Student: The target is a rhodanese domain-containing protein from Macrostomum lignano.

Target sequence: MAKPVSYDEVVKMLKTNSGCLLDVRTQEELDTHGRYPKYIHVPHSEVAEAMQLPDSKFKARYHGDKPKAGDQIITSCMAGKRAGMAADALAKLNFTNVGVYSGSFSDWKSQQADPAKAYKD

Starting minibinder: MGYQERVFKALGLSEEEQADIKRLFDQPLGADAKKVFDEAARIVRKIARNNPLSRRQRFALLEFITDGLIDLLGSPKLVEGARRRRERILFR

Here is the predicted structure of the unmutated complex.
Amino acid sequence: MAKPVSYDEVVKMLKTNSGCLLDVRTQEELDTHGRYPKYIHVPHSEVAEAMQLPDSKFKARYHGDKPKAGDQIITSCMAGKRAGMAADALAKLNFTNVGVYSGSFSDWKSQQADPAKAYKD
Amino acid sequence: MGYQERVFKALGLSEEEQADIKRLFDQPLGADAKKVFDEAARIVRKIARNNPLSRRQRFALLEFITDGLIDLLGSPKLVEGARRRRERILFR
Repeated sequence: MAKPVSYDEVVKMLKTNSGCLLDVRTQEELDTHGRYPKYIHVPHSEVAEAMQLPDSKFKARYHGDKPKAGDQIITSCMAGKRAGMAADALAKLNFTNVGVYSGSFSDWKSQQADPAKAYKD
Repeated sequence: MGYQERVFKALGLSEEEQADIKRLFDQPLGADAKKVFDEAARIVRKIARNNPLSRRQRFALLEFITDGLIDLLGSPKLVEGARRRRERILFR
């Protein structure tokens, strides 16, 4: 349904400041596994409600500007499942430019690690 | 190529093994954690038995499965508590 996007596409969006990376993990996951350089955090269970809030209430709760229906949004979670569900919820709310970072934070952290990262003795 | 496909290729998983992992992760949110962990252990044991995985590949499989289970179950603490079982299978 929503278009899958790659690590390189996420990097491009972040570098050009051209869209919103919507991280739908739990707060515990952010605290435990790390964060993107720039993102809006809306836990998966809150996405549908959050995107229907008035702009000022969204900003107060989530500390970023609510995306407009035509804005580029890339959803992300730990491994892609919740990100896909979040993208489906956004489509139902008439957001028209939604991609899913299918590898999500699992892929992101693997790409930040040195390609030679290994379990050394 | 997407991340999951890269992992499957890097580990040399058969089509059956790939399907097992996909089926495990396709369960609805709120799936029974004990059943999920039992199935994950079964899959990891099968993969380890069928594939001569390097140490690097064994850690990659462990991390990949763990991350997918976190996504499915929504609780890093719960999934981390079950990680040792898969570790013992992979690093006996």

All structures and binding outcomes here are computed predictions, not measurements.

The first mutant combines Leu29Gln and Ala60Trp. The binder's loop residue Leu29 rests against target Lys81 and Met85, while Ala60, in helix 4, grazes target Tyr119. Does the pair hurt binding?

Tutor: Yes, predicted binding falls sharply. The binder shifts, and neither new side chain keeps a stable contact. Glutamine may be too polar for leucine's spot, or tryptophan too bulky, but their effects can't be separated.

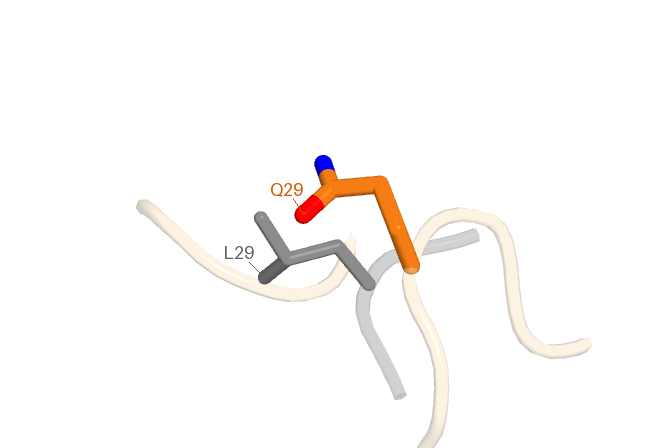
Leu29Gln, with the old binder laid onto the new pose, the old side chain gray and the new one orange; target residues, blue in close-ups, are too distant to appear. Dashes in these pictures mark polar contacts in a single prediction; only those that persist from model to model count as bonds in the text.

Student: Next are Arg56Phe and Glu63Ile, in helix 4. Arg56 has no lasting target contact, and Glu63 only brushes target Lys109. Is this a better binder than the parent?

Tutor: No, it's predicted to be much poorer, with no reliable placement on the target. Replacing charged side chains with hydrophobic ones may be costly here, though such sparse contacts explain little.

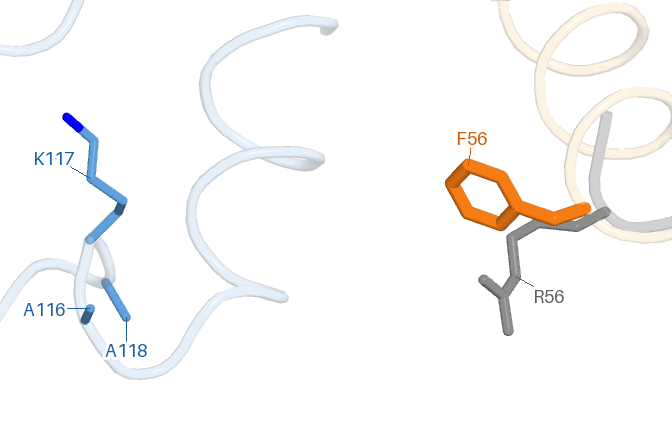
Arg56Phe beside target Ala116, Lys117 and Ala118.

Student: Tyr3, in binder helix 1, lies against target Gly103, Ser106 and Asp107, and Leu72, in helix 4, against target Lys81. Should Tyr3Thr with Leu72Met be avoided?

Tutor: Yes, expected binding drops steeply, and the binding mode becomes uncertain. Threonine probably covers less surface than the ring, but the more flexible methionine could also contribute.

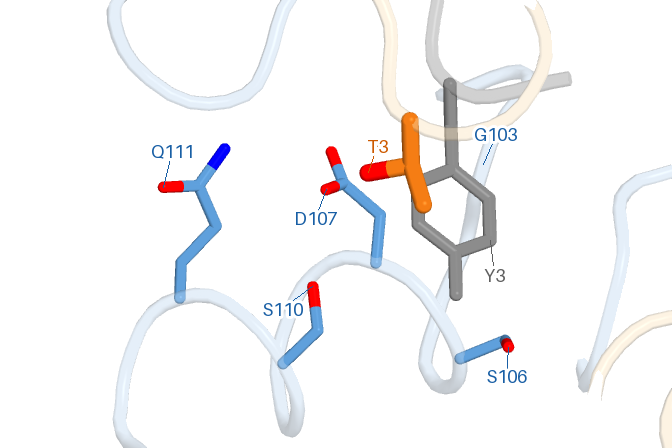
Tyr3Thr laid onto the parent's pose, near target Gly103, Ser106 and Asp107.

Student: Arg56Lys with Glu63Tyr revisits the binder's noncontacting arginine and the glutamate near target Lys109. Would dropping this mutant mean missing a better binder?

Tutor: No, modelled binding declines greatly, without a dependable pose. Position 56 stays positive this time, so suspicion falls on losing Glu63's charge, though neither pair isolates that.

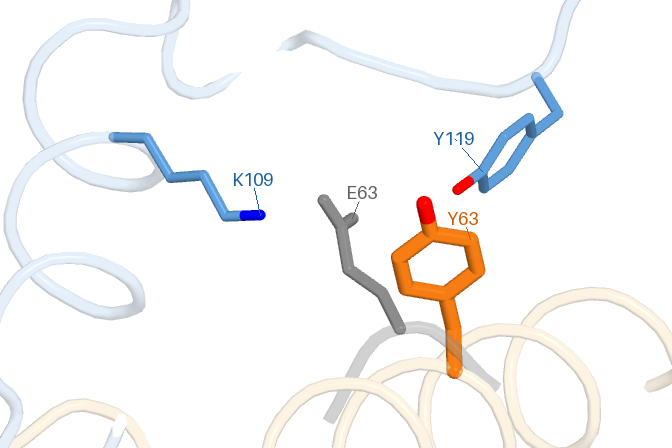
Glu63Tyr laid onto the parent's pose, with target Lys109 and Tyr119.

Student: Asp71, in binder helix 4, nestles against the target loop beginning at Cys77. It hydrogen-bonds to the backbone of Met78, Ala79, Gly80 and Lys81, and forms a salt bridge with Arg82. Is Asp71Asn harmful or helpful?

Tutor: Very harmful, the prediction suggests, and no convincing complex emerges. Backbone NH groups beside an arginine make a natural nest for an anion. Asparagine is similar in size but neutral, and trades an accepting oxygen for a donor, which likely spoils the fit.

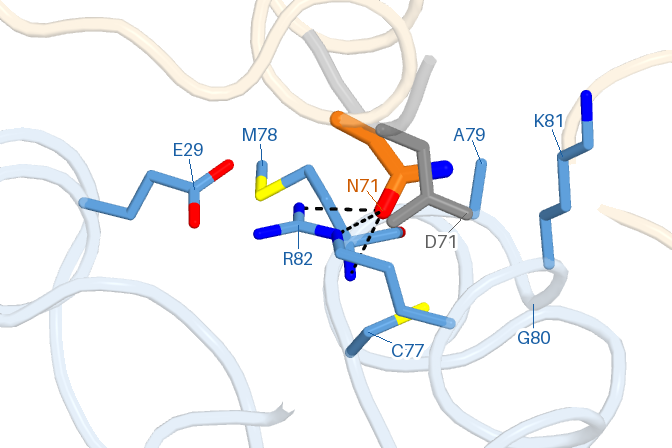
Asp71Asn among target Glu29 and residues Cys77 to Arg82.

Student: Phe59, also in helix 4, leans on target Tyr119. Does Phe59Leu hurt binding?

Tutor: No, it's predicted to help, and this mutant becomes the parent. Leu59 makes no persistent target contact, and the binder's Asp71 now sits near target Glu29, a like charge. Neither change explains the gain, but the aromatic contact seems dispensable.

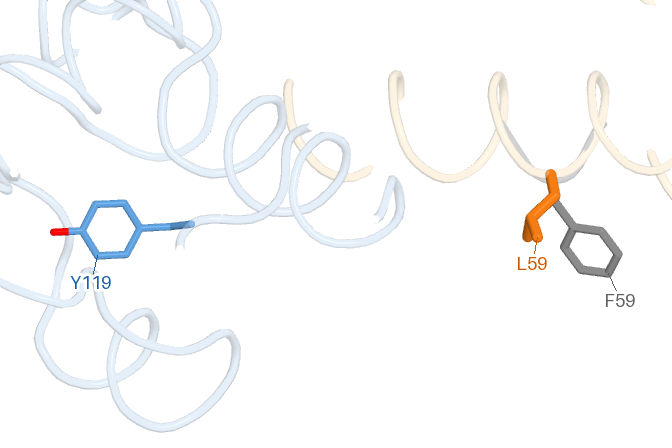
Phe59Leu beside target Tyr119.

Student: Leu29Glu puts an acid where the binder's leucine meets target Lys81 and Met85. Does it bind better than the parent?

Tutor: No, far worse by prediction, and its position on the target is unresolved. A nearby lysine might seem to invite an acid, but leucine probably uses the lysine's hydrocarbon stem and the methionine as a greasy surface.

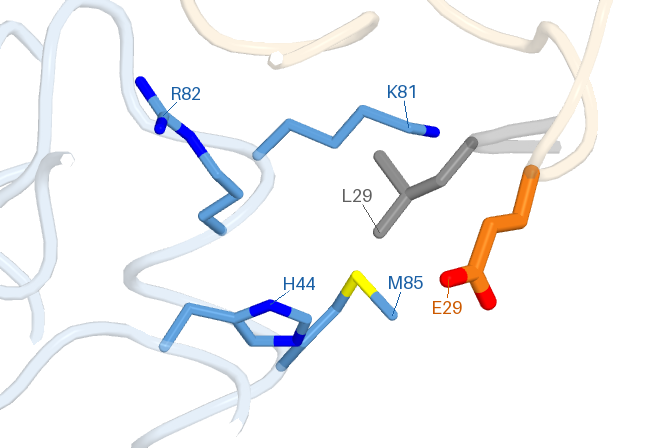
Leu29Glu laid onto the parent's pose, near target Lys81, Arg82 and Met85.

Student: Now Tyr3Thr comes with Gln27Leu. The binder's Tyr3 covers target Gly103, Ser106 and Asp107, and its loop residue Gln27 has a backbone hydrogen bond with target Lys81. Should this pair be avoided?

Tutor: Yes, computed binding drops heavily, leaving no trustworthy pose. A backbone bond can survive a side-chain swap, so the shared Tyr3Thr is a suspect, although Leu27 might disturb the loop.

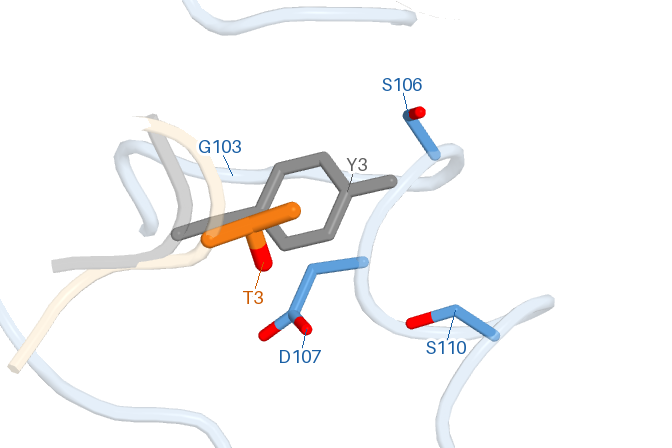
Tyr3Thr laid onto the parent's pose, with target Gly103, Ser106, Asp107 and Ser110.

Student: Asp67, in binder helix 4, touches target Met78, hydrogen-bonds to Ser106 and pairs with Lys109. If I skip Asp67Gly, do I miss a better binder?

Tutor: No, predicted binding is much weaker, with no settled arrangement. Glycine removes the side chain that made those interactions and may also loosen the helix.

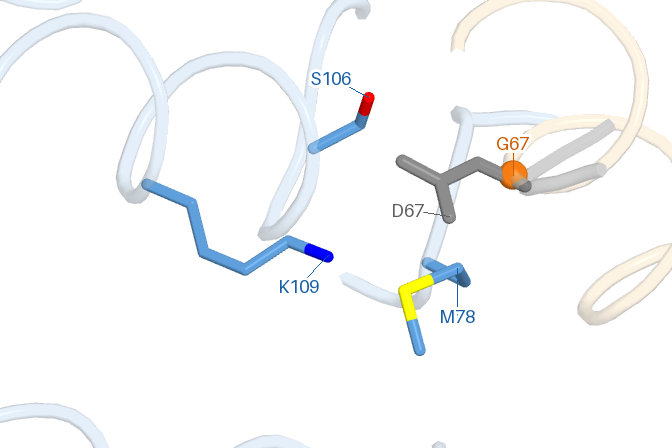
Asp67Gly laid onto the parent's pose, with target Met78, Ser106 and Lys109.

Student: What about Tyr3Thr alone, replacing the ring over target Gly103, Ser106 and Asp107? Harmful or helpful?

Tutor: Strongly harmful, according to the model. Thr3 only skims target Gly103 and Asp107. The binder's Gly74 gains a backbone hydrogen bond with target Thr26, its Pro76 reaches target Thr32 and His33, and its Asp71 is no longer close to target Glu29. None of that compensates, so covering this patch appears important.

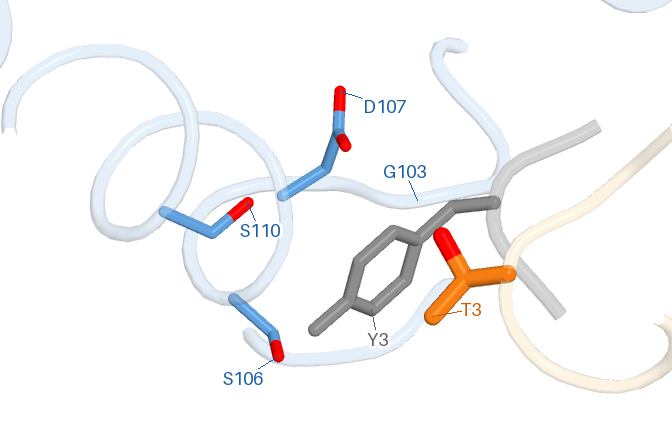
Tyr3Thr facing target Gly103, Ser106, Asp107 and Ser110.

Student: Leu29Asn places a small amide where the binder contacts target Lys81 and Met85. Does that hurt binding?

Tutor: Yes, severely in the prediction, which finds no clear docking position. Since neutral asparagine fares badly just as glutamate does, lost hydrophobic packing is a likelier cause than charge alone.

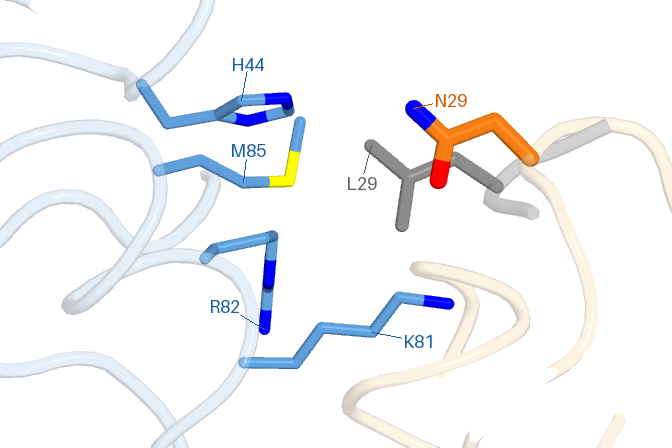
Leu29Asn near target His44, Lys81, Arg82 and Met85.

Student: Take Tyr3Met with Ile70Thr. Tyr3 lies on the target's Gly103 patch, and Ile70, in binder helix 4, sits against target Glu29 and Met78. Is this better than the parent?

Tutor: No, it's expected to bind less well. Met3 keeps target Ser106 and Asp107 but loses Gly103, while Thr70 retains isoleucine's partners. The binder's Pro76 again reaches target Thr32 and His33. Either the missing ring or the smaller, more polar residue beside Met78 could be responsible.

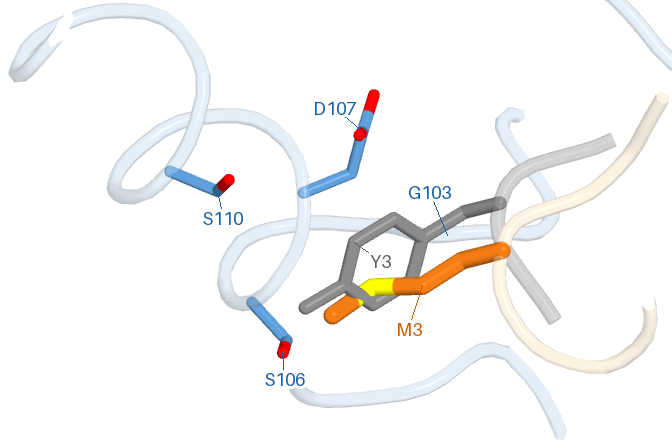
Tyr3Met near target Gly103, Ser106, Asp107 and Ser110.

Student: Tyr3Phe alters the same contact, and comes with Thr66Ser, at a helix 4 position with no regular target partner. Should these be avoided?

Tutor: No, they boost predicted binding, and both join the parent. Phe3 keeps target Gly103, Ser106 and Asp107, Ser66 stays off the target, and the binder's Pro76 gains target His33. The ring seems to suffice without its hydroxyl, though neither substitution can be credited alone.

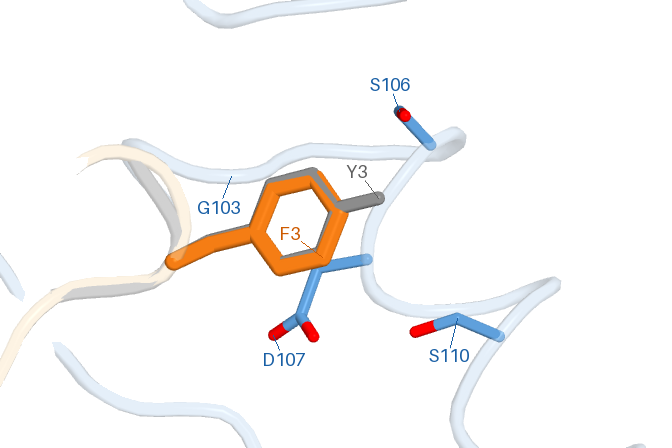
Tyr3Phe against target Gly103, Ser106, Asp107 and Ser110.

Student: The binder's Leu29 now touches target Lys81, Arg82 and Met85, while its Asp67 still engages target Met78, Ser106 and Lys109. Would leaving out Leu29Phe with Asp67Glu cost me a better binder?

Tutor: No, modelled binding declines sharply, and no credible pose remains. Each substitution keeps the general chemistry but adds size, so either could overfill a close-fitting site.

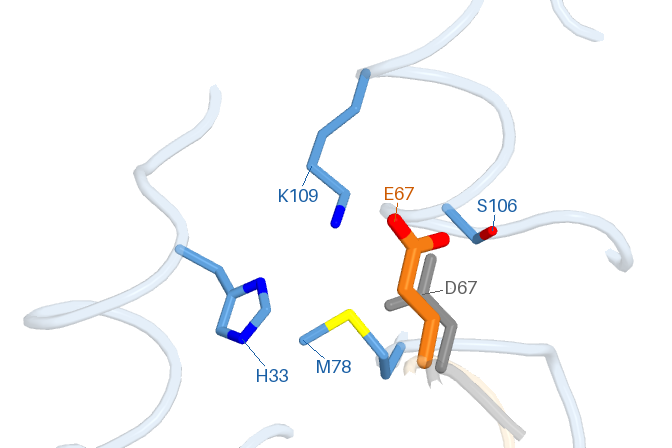
Asp67Glu laid onto the parent's pose, with target His33, Met78, Ser106 and Lys109.

Student: Arg58Lys and Leu73Phe change helix 4 residues that make no sustained target contact. Is the pair harmful or helpful?

Tutor: Helpful, the prediction indicates, so both carry forward. Neither new residue engages the target, but the binder's Glu63 gains a salt bridge with target Lys109. Its Gly74 forms a backbone hydrogen bond with target Thr26, and its Ser75 hydrogen-bonds to target Glu28. The effect is presumably indirect, perhaps through adjusted packing within the binder.

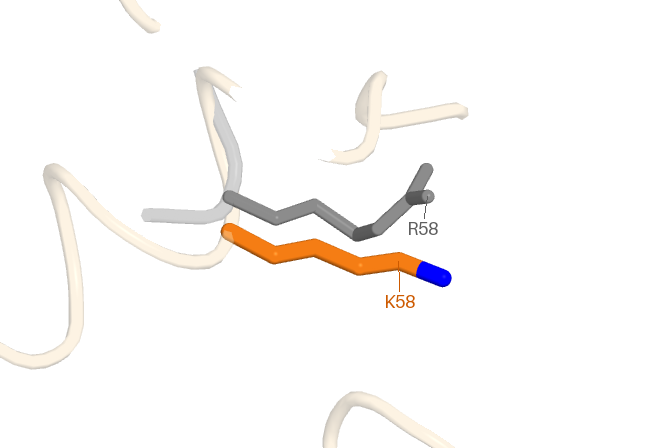
Arg58Lys, with no target residue near enough to be drawn.

Student: Glu63Tyr changes the partner of target Lys109, and Pro76Ala the helix 5 residue resting on target Glu28, Glu29, Thr32 and His33. Do they hurt binding?

Tutor: Yes, predicted binding is far weaker. Tyr63 holds no contact, and Ala76 only grazes target Glu28, Thr32 and His33. The binder shifts, its Phe25 and Asp26 lose backbone hydrogen bonds with target Lys81, and its Leu29 leaves target Arg82. Losing the salt bridge, the proline's packing or both may unseat it.

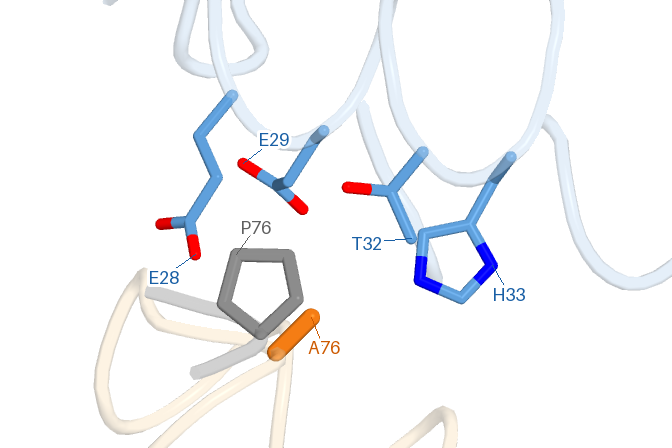
Pro76Ala beside target Glu28, Glu29, Thr32 and His33.

Student: Which design is best overall?

Tutor: The one carrying Tyr3Phe, Arg58Lys, Phe59Leu, Thr66Ser and Leu73Phe. It is predicted to bind far better than the starting design, with a confidently modelled interface.

Final sequence: MGFQERVFKALGLSEEEQADIKRLFDQPLGADAKKVFDEAARIVRKIARNNPLSRRQKLALLEFISDGLIDLFGSPKLVEGARRRRERILFR

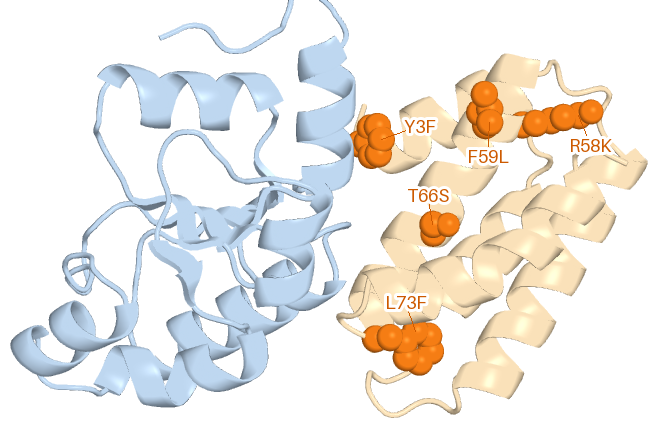
The final complex, with the target pale blue, the binder pale orange and side chains that differ from the start as orange spheres.

Student: What does this target want from a binder?

Tutor: The predictions favor aspartate at binder position 71, held by the target's Met78 to Lys81 backbone and Arg82, and aspartate at 67, facing target Ser106 and Lys109. They favor an aromatic ring at 3, over target Gly103, Ser106 and Asp107, and leucine at 29, against target Lys81 and Met85.

Glu63, Ile70 and Pro76 in the binder also look worth keeping, though they were changed only in pairs. The best design additionally retains a salt bridge from its Arg6 to target Asp107, and backbone hydrogen bonds with target Lys81 and Glu28.

The predictions argue against neutralizing Asp71, removing Asp67's side chain, making position 29 polar or shrinking position 3 to threonine. They favor preserving those contacts and exploring conservative substitutions around them.